# Redesigning a minibinder for a bacterial HNH endonuclease

The target is a bacterial HNH endonuclease: MPSTAIAKAISARSSSITAAFVSSILPIIPPTDDEILQALLILEMEPGNVRCAYCGDKSSEWDHLRPIVTDQMPTGFISEIRNLVPSCGKCNQSKGKSHWRQWMLGPAKRSPGTRKIVDLHERITRLEAYEKWGNVTPIDFASIVPPDLWQEHWLNMHRLHDDMKLAQEVALRVRKVIEDKTLQS

The starting binder: QSDKALEKFKERFIEALFYKEKAQEFVEKMLSASSPEEQLELLDEYDEFKMRFNRRLFNDDDDDDD

The two are predicted to dock like this:
């Protein structure tokens, strides 16, 4: 593969690397049957017919109500049913790290507000009830993990980002030399 | 039957939570990779896994995503 393909892949994939470093250390919290039933009851869904909580389209993923990553660091919120809702790809991608209510009512191109979803306010009411029921609070990971271990994990992530950026810079220089010698007249 | 649908939902939701082990594998492999080409292959494998995994969660019929 030419050096340019490496550069494009790196710049397109840096958020995947960050997400993996965060996800690799987060605890797994399996939901109880009661939690599943209560979650779906609040969202007005059935186990066999799960729809996007934000817009009602076909659900394809789980979205974090409170983001688990901000500024390349964990927020303290985790992947548990009380912090997850079913979502379609359009809504999940559009919302990103934004606060769910502000995004739903806001001007983003694919927000439910911009799309003029008929039941917008009913869905906001369900999500407010979901948030109240879930009552999640962030875990202060930095205070419970030994400081040196915590720092080492994130230094490894940053080192990896830096190494790939350096590789991209070298690849671009190699491409320039090749182009100058083979494609110029 | 609602009991079967609940059990299937629970199984799929729990599977979605276990992608963390794949994230751990990915992180370890990326840190020990010896070349940028190997790192790109690992990124491709990880992104393909995530896409296939999400499809299994909600689209567990035999259809591919449309």
């Amino acid at each position: 593969m030419p050096s340019t393909a490496i550069a494009k892949a790196i710049s397109a994939r840096s958020s995947s690397i960050t997400a993996a470093f965060v996800s690799s250390i987060l605890p797994i919290i399996p939901p109880t049957d009661d939690e599943i039933l209560q979650a779906l009851l609040i969202l007005e869904m059935e186990p066999g017919n799960v729809r996007c909580a934000y817009c009602g389209d076909k659900s394809s993923e789980w979205d974090h109500l409170r983001p688990i990553v901000t500024d390349q660091m964990p927020t303290g919120f985790i992947s548990e049913i009380r912090n997850l809702v079913p979502s379609c790809g359009k809504c999940n991608q559009s919302k990103g790290k934004s606060h769910w209510r502000q995004w739903m009512l806001g001007p983003a191109k694919r927000s439910p507000g911009t799309r003029k979803i008929v039941d917008l306010h009913e869905r906001i009411t369900r999500l407010e009830a979901y948030e109240k029921w879930g009552n999640v609070t962030p875990i202060d990971f930095a205070s419970i993990v030994p400081p040196d271990l915590w720092q080492e994990h994130w230094l490894n992530m940053h080192r990896l980002h830096d190494d790939m950026k350096l590789a991209q810079e070298v690849a671009l220089r190699v491409r320039k030399v090749i182009e100058d010698k083979t494609l110029q007249s | 039957q609602s009991d079967k649908a609940l059990e299937k939902f629970k199984e799929r939701f729990i599977e979605a939570l276990f992608y963390k082990e794949k994230a751990q594998e990915f992180v370890e492999k990326m840190l020990s990779a010896s070349s940028p080409e190997e790192q790109l292959e690992l990124l491709d494998e990880y992104d393909e896994f995530k896409m296939r995994f999400n499809r299994r969660l909600f689209n567990d019929d035999d259809d591919d995503d449309d």

All structures and effects on binding described here come from computation, not from experiment.

## The two ends of the binder

The first variant, p.Leu57Phe, alters a residue in the binder's C-terminal tail that has no lasting contact with the target. The mutation is predicted to be neutral. The new ring rests against target Trp62, but this contact apparently adds little, and the starting design remains the incumbent, the best design so far.

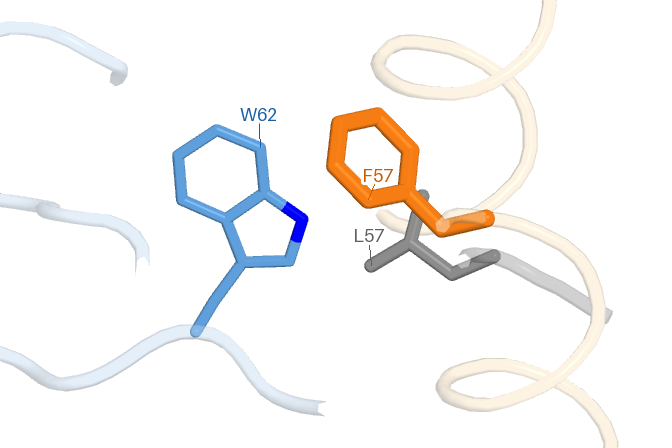
p.Leu57Phe beside target Trp62, with the old side chain gray, the new one orange and target residues blue. Only one of the repeated predictions is pictured each time, with dashes for its possible hydrogen bonds; only those that persist from model to model count as bonds in the text.

Near the start of helix 1, p.Ala5Gln lengthens a side chain that touches target Pro47. Predicted binding is essentially unchanged. Gln5 keeps that contact and reaches target Gly48, suggesting spare room but little to gain by filling it. Ala5 stays.

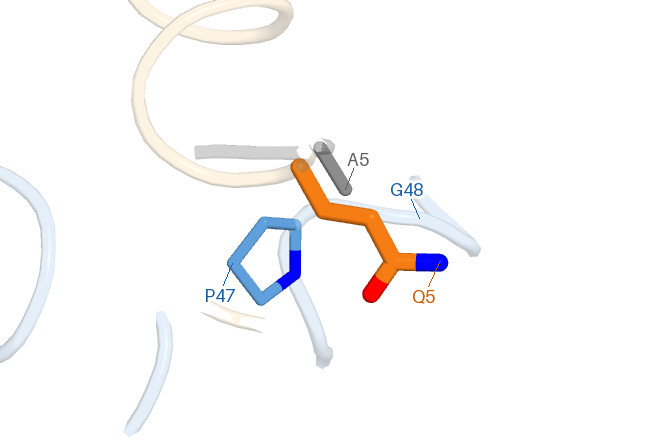
p.Ala5Gln with target Pro47 and Gly48.

## Across both helices

The next variant combines p.Gln1Asp, p.Gln39Lys, p.Leu40Asp and p.Phe58Ala. Gln1 has no regular partner. In helix 2, Gln39 touches target Met164 and Leu40 touches target Ile6, while Phe58 in the tail lies along target Ser59 to Trp62. The set is predicted to be neutral and is not kept. Asp1 stays free, Lys39 adds target Leu160, Asp40 still meets Ile6, and Ala58 retains only Ser60. Unless the effects cancel, neither the leucine nor the ring is essential here.

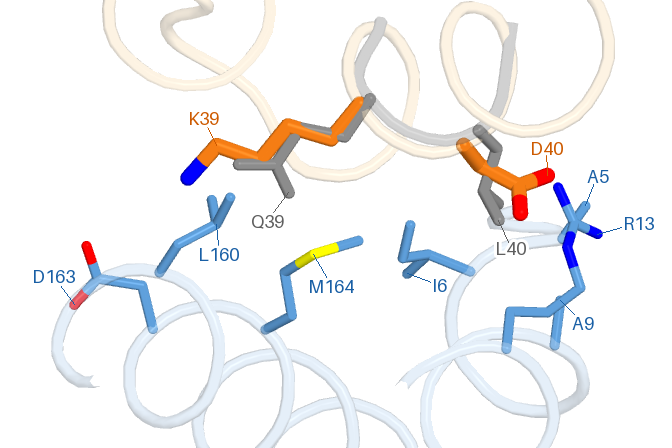
p.Leu40Asp and p.Gln39Lys, with target residues including Ile6, Leu160 and Met164.

Now p.Leu6Met, p.Phe26Gln and p.Met30Asp in helix 1 join p.Gln39Leu. On the target, Leu6 contacts Ile36, Leu37 and Pro47; Phe26 contacts Ala20; Met30 contacts Leu160; and Gln39 contacts Met164. The modelled interaction gets much weaker, and the variant is dropped. It has no reliable placement, so new contacts cannot be read. Polar groups at binder positions 26 and 30 may be costly against a nonpolar surface, though neither mutation is isolated.

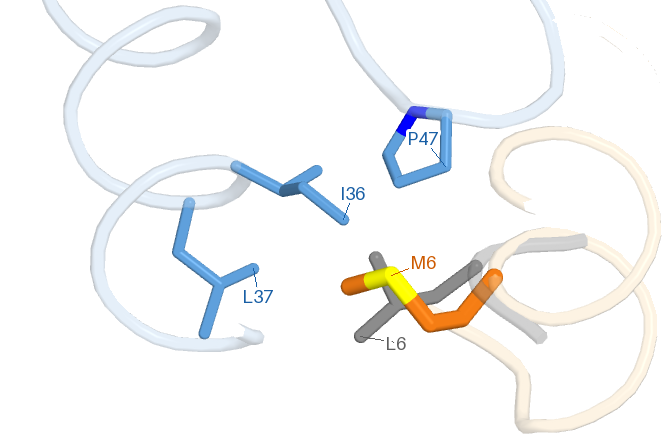
p.Leu6Met with target Ile36, Leu37 and Pro47.

Another variant brings together p.Leu31Phe, p.Asp44Pro, p.Leu57Asp and p.Phe58Tyr. Leu31 ordinarily meets target Phe21 and Asn156, Asp44 forms a salt bridge with target Arg13, Leu57 is free, and Phe58 lines target Ser59 to Trp62. This is a poorer predicted binder, so the incumbent stands. Its position on the target is uncertain. Pro44 is one suspect, since proline cannot form the salt bridge and lacks the backbone NH that a helix uses for hydrogen bonding.

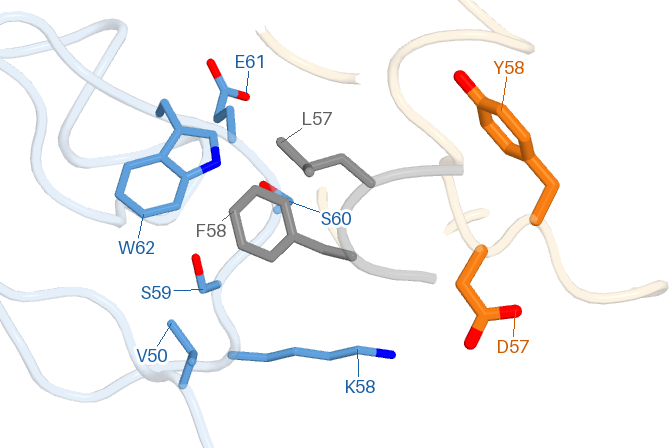
p.Phe58Tyr and p.Leu57Asp near target Ser59 to Trp62, with the variant laid onto the earlier design's pose.

The mutations p.Ala5Gly, p.Gln39His, p.Leu43Pro and p.Tyr46His act mostly on helix 2. They replace Ala5 against target Pro47, Gln39 against target Met164, Leu43 against target Arg13 and Ile17, and Tyr46 against target Ala20. The variant is predicted to bind far more weakly and is set aside. No dependable pose emerges. Glycine and proline both tend to destabilize helices, so the trouble may lie in the fold as well as the contacts.

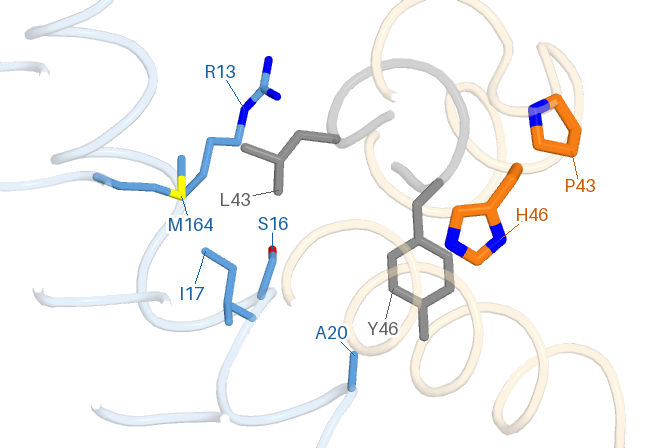
p.Leu43Pro and p.Tyr46His near target Arg13, Ile17 and Ala20, with the variant laid onto the earlier design's pose.

In the middle of helix 1, p.Phe13Met replaces a ring nestled among target Pro31, Trp62, Ile81 and Leu84. The modelled interaction holds about steady. Met13 keeps the same partners, and binder Lys50 gains a hydrogen bond to target Ser16. A flexible hydrophobic chain can apparently stand in for the ring in this pose, but without an advantage, so Phe13 stays.

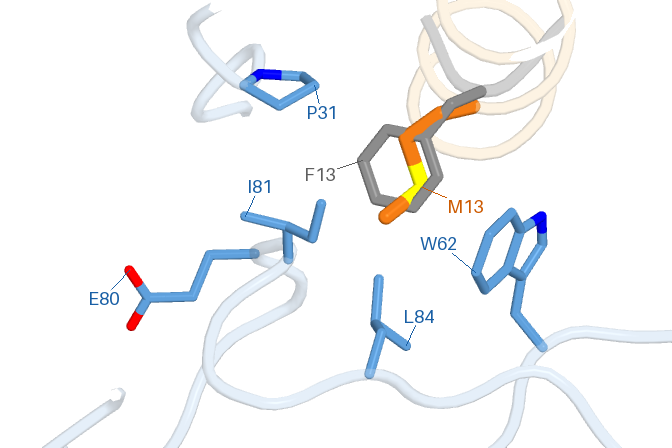
p.Phe13Met among target Pro31, Trp62, Ile81 and Leu84.

Next come p.Pro36Ala, p.Leu40Asp, p.Leu43Arg and p.Phe58Tyr. The original residues touch, respectively, target Ala167, Ile6, Arg13 with Ile17, and Ser59 to Trp62. Together the mutations are predicted to weaken binding, and none is retained. The binder shifts, no new residue holds a contact, and binder Ala23 and Gln24 lose contacts with target Ala20, Ser23 and Ser24. Asp40 was tolerated in an earlier combination, so a likelier cause is Arg43, which puts a positive charge where leucine met target Arg13.

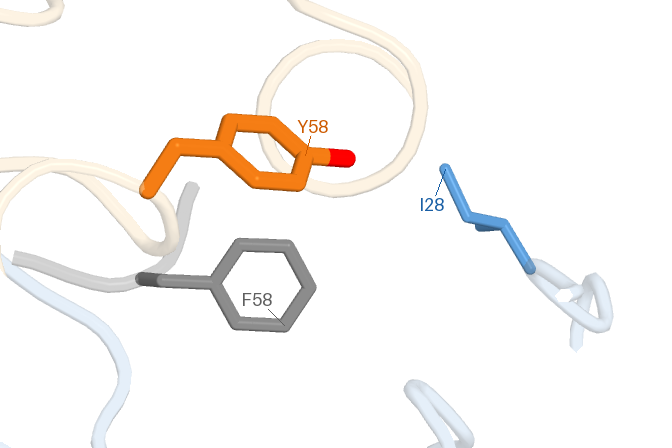
p.Phe58Tyr near target Ile28, with the old binder laid onto the new pose.

## Helix 1 and the acidic tail

The single mutation p.Arg12Thr shortens a helix 1 residue that has no persistent target contact. The variant is predicted to bind much more tightly and becomes the incumbent. Thr12 only grazes target Trp62, but the binder settles differently. Its Phe13 trades Trp62 for target Pro30 and Glu80, its Ala16 reaches target Ile28, and its Leu17 leaves target Ser79. Removing the long, charged arginine may let helix 1 seat better on the target loop spanning Ile28 to Pro31.

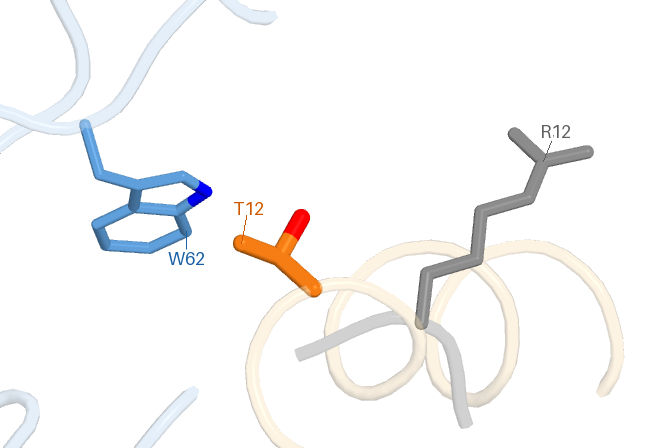
p.Arg12Thr beside target Trp62.

On this new background, p.Asp61Asn removes a charge from a tail residue with a backbone hydrogen bond to target Lys97. The mutation is predicted to be neutral and is not adopted at this point. Asn61 has no regular partner, and binder Leu40, Asp47 and Asp62 lose packing against target Ile10, Arg13 and Ala19, respectively. These contacts seem to contribute little.

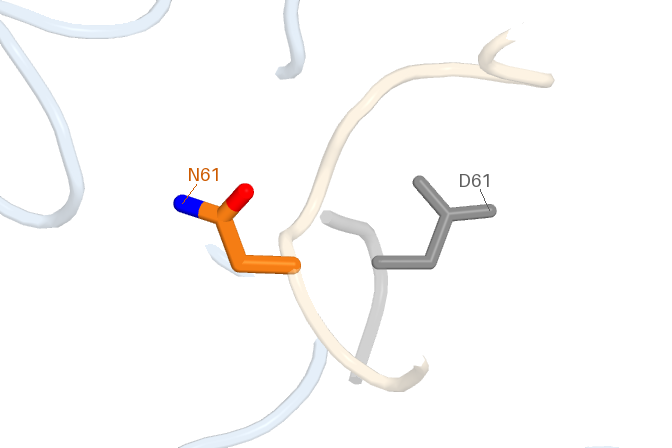
p.Asp61Asn, with the old binder laid onto the new pose and no target residue near enough to draw.

With p.Lys20Glu, a helix 1 charge is reversed. Lys20 lies against target Ser24, Ile25 and Ile28 and hydrogen-bonds to the backbone of target Leu26. The modelled interaction gets weaker, so Lys20 stays. Glu20 touches Leu26 and Ile28 and hydrogen-bonds to target Ser79 instead. The binder moves, its Phe13 returning to target Trp62 and leaving Pro30, and its Ala16 leaving Ile28. Lysine can donate a hydrogen bond to a backbone carbonyl and glutamate cannot, which may explain why the seating gained with Thr12 partly comes undone.

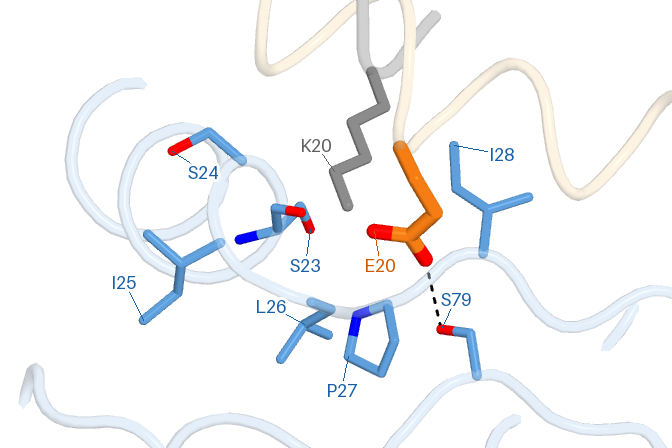
p.Lys20Glu with target residues including Ser24, Leu26, Ile28 and Ser79.

Back in the tail, p.Asp62Tyr puts a ring where aspartate touches target Ala19 and Val69. Predicted binding stays about level, and the incumbent is unchanged. Tyr62 meets target Ile68 and Val69, binder Asn59 gains a backbone hydrogen bond with target Trp62, and binder Leu40 leaves target Ile10. Again, the tail seems able to swap partners with little consequence.

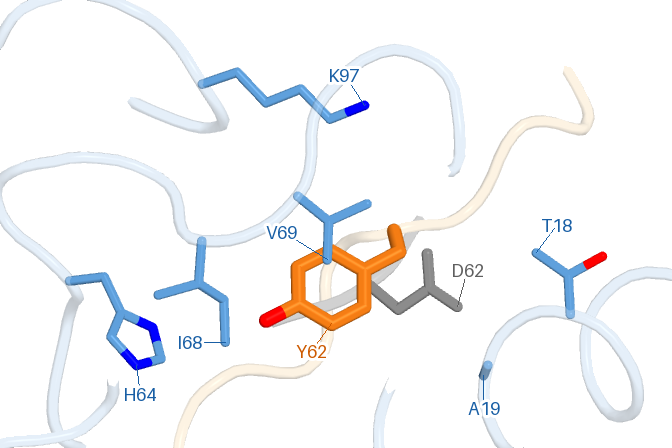
p.Asp62Tyr with target residues including Ala19, Ile68 and Val69.

## The nonpolar face of helix 1

The mutation p.Phe26Gly strips away a side chain that lies against target Ile17 and Ala20. It is predicted to be strongly deleterious and is discarded. Gly26 holds no contact, and the pose changes. Binder Leu43 picks up target Ser16 and Ile17, while binder Phe13 slips from Pro30 and Glu80 back to Trp62, and binder Ala16 loses Ile28. The ring probably supports the seating of the whole helix, although glycine's poor helix propensity could also contribute.

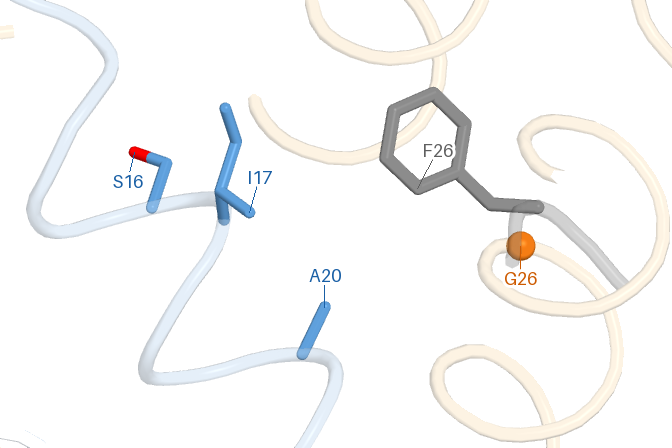
p.Phe26Gly facing target Ser16, Ile17 and Ala20.

Two rings change together in p.Phe13Tyr and p.Phe26Leu, accompanied by p.Asn59Glu and p.Asp61Pro. Phe13 contacts target Ile29 to Pro31, Glu80, Ile81 and Leu84, and Phe26 contacts target Ile17 and Ala20. Asn59 is free, and Asp61 has its backbone hydrogen bond to target Lys97. The result is a much poorer predicted binder, which is not kept. Tyr13 loses Ile29 and Glu80, Leu26 loses Ile17, and neither new tail residue engages. An awkward hydroxyl at position 13, too little bulk at 26, or both could be responsible.

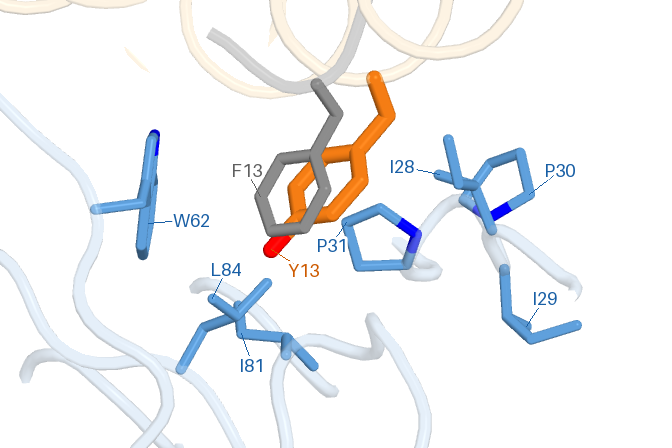
p.Phe13Tyr with target residues including Pro30, Pro31, Ile81 and Leu84.

The same rings are replaced by p.Phe13Arg and p.Phe26Tyr, alongside p.Asp44Trp and p.Asp62Trp. Phe13 and Phe26 start with the partners just described, Asp44 pairs with target Arg13, and Asp62 touches target Ala19 and Val69. The modelled interaction gets far weaker, and the incumbent holds. Binder Arg13 keeps only Pro31 and adds a hydrogen bond to target Ser79. Tyr26 and Trp44 lack steady partners, and the binder's Trp62 keeps just Ala19. A charge in a largely nonpolar pocket and the missing salt bridge are both plausible costs.

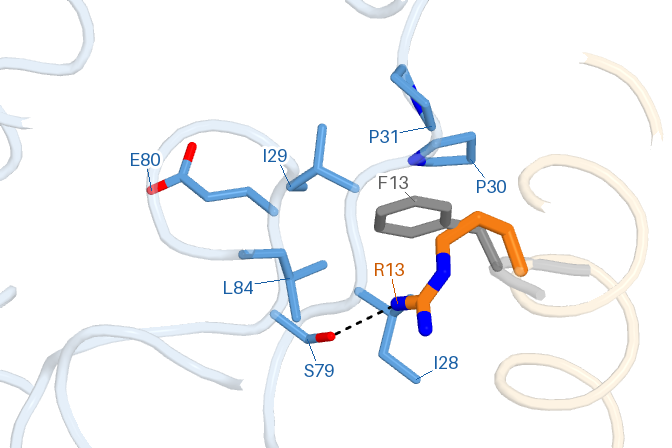
p.Phe13Arg with target residues including Pro31, Ser79 and Leu84.

Another combination is p.Leu6Tyr, p.Met30Tyr, p.Leu40Gln and p.Leu57Asn. In the incumbent, Leu6 meets target Ile36 and Leu37, Met30 meets target Ile17, Leu40 meets target Ile6 and Ile10, and Leu57 brushes target Glu61 and Trp62. The set is predicted to weaken binding greatly and goes no further. The binder cannot be placed with confidence. Positions 40 and 57 have accepted other changes, so crowding by the tyrosines is a reasonable but unproven explanation.

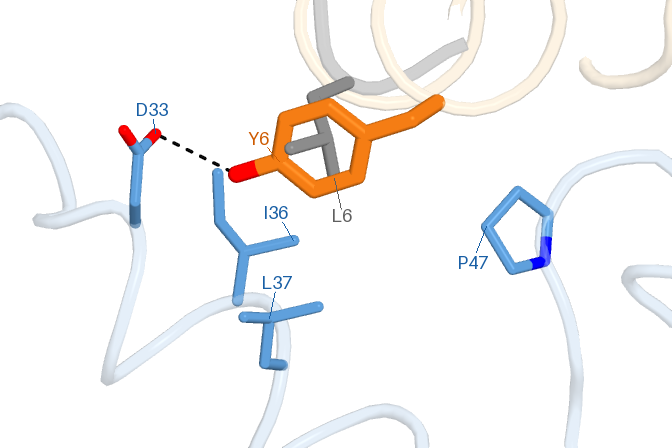
p.Leu6Tyr with target Asp33, Ile36, Leu37 and Pro47.

Now p.Ser2Ala, p.Phe9Ala and p.Phe58Ala accompany a return of p.Asp61Asn. Ser2 is free, Phe9 contacts target Ile36, Leu40, Val50 and Trp62, Phe58 contacts target Trp62, His64, Ser79 and Leu84, and Asp61 bonds to target Lys97. The variant is predicted to bind more tightly and takes over as incumbent. Ala2 reaches target Pro47, Ala9 keeps Ile36 and Trp62, and Ala58 and Asn61 are unengaged. With contacts mostly lost, they do not explain the gain. Less bulk around target Trp62 might help, but no single mutation can be credited.

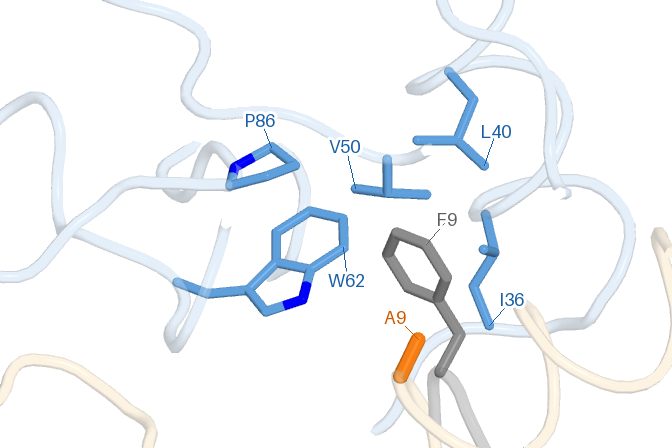
p.Phe9Ala with target residues including Ile36, Leu40, Val50 and Trp62.

## What the target wants from a binder

The best design carries p.Ser2Ala, p.Phe9Ala, p.Arg12Thr, p.Phe58Ala and p.Asp61Asn. It is a much better predicted binder than the start, with a confidently modelled interface.

Its sequence is: QADKALEKAKETFIEALFYKEKAQEFVEKMLSASSPEEQLELLDEYDEFKMRFNRRLANDNDDDDD

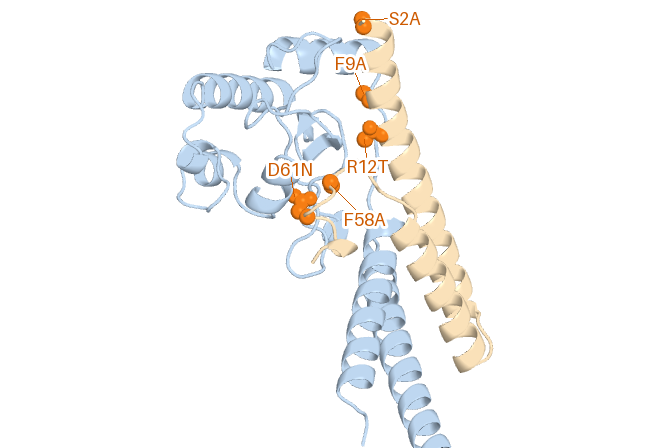
The final complex, with the target pale blue, the binder pale orange and side chains that differ from the start as orange spheres.

The predictions favor a largely nonpolar face on helix 1. Binder position 13 suits a sizeable hydrophobic residue against target Ile28 to Pro31, Ile81 and Leu84: phenylalanine serves, and methionine matched it in the starting design. Position 26 favors phenylalanine over target Ile17 and Ala20. Every variant replacing it fared much worse, though only glycine was tested alone. Binder Leu6 covers target Ile36 and Leu37, while binder Val27, Met30 and Leu31 extend the face to target Phe21 and Leu160. Near target Trp62, threonine is clearly preferred to arginine at binder position 12, and alanine is accommodated at 9.

Among polar contacts, the best supported is binder Lys20 bonding to the backbone of target Leu26. Binder Lys10 pairs with target Asp33, and on helix 2, Asp44 and Asp47 pair with target Arg13 beside the nonpolar Leu43, but none of these was tested alone.

The predictions argue against glutamate at binder position 20 and glycine at 26. Less firmly, since the mutations came in groups, they disfavor proline within helix 2, charges at 13, 30 or 43, and tyrosine at 6 or 30. Extra contacts from the tail bring little predicted benefit.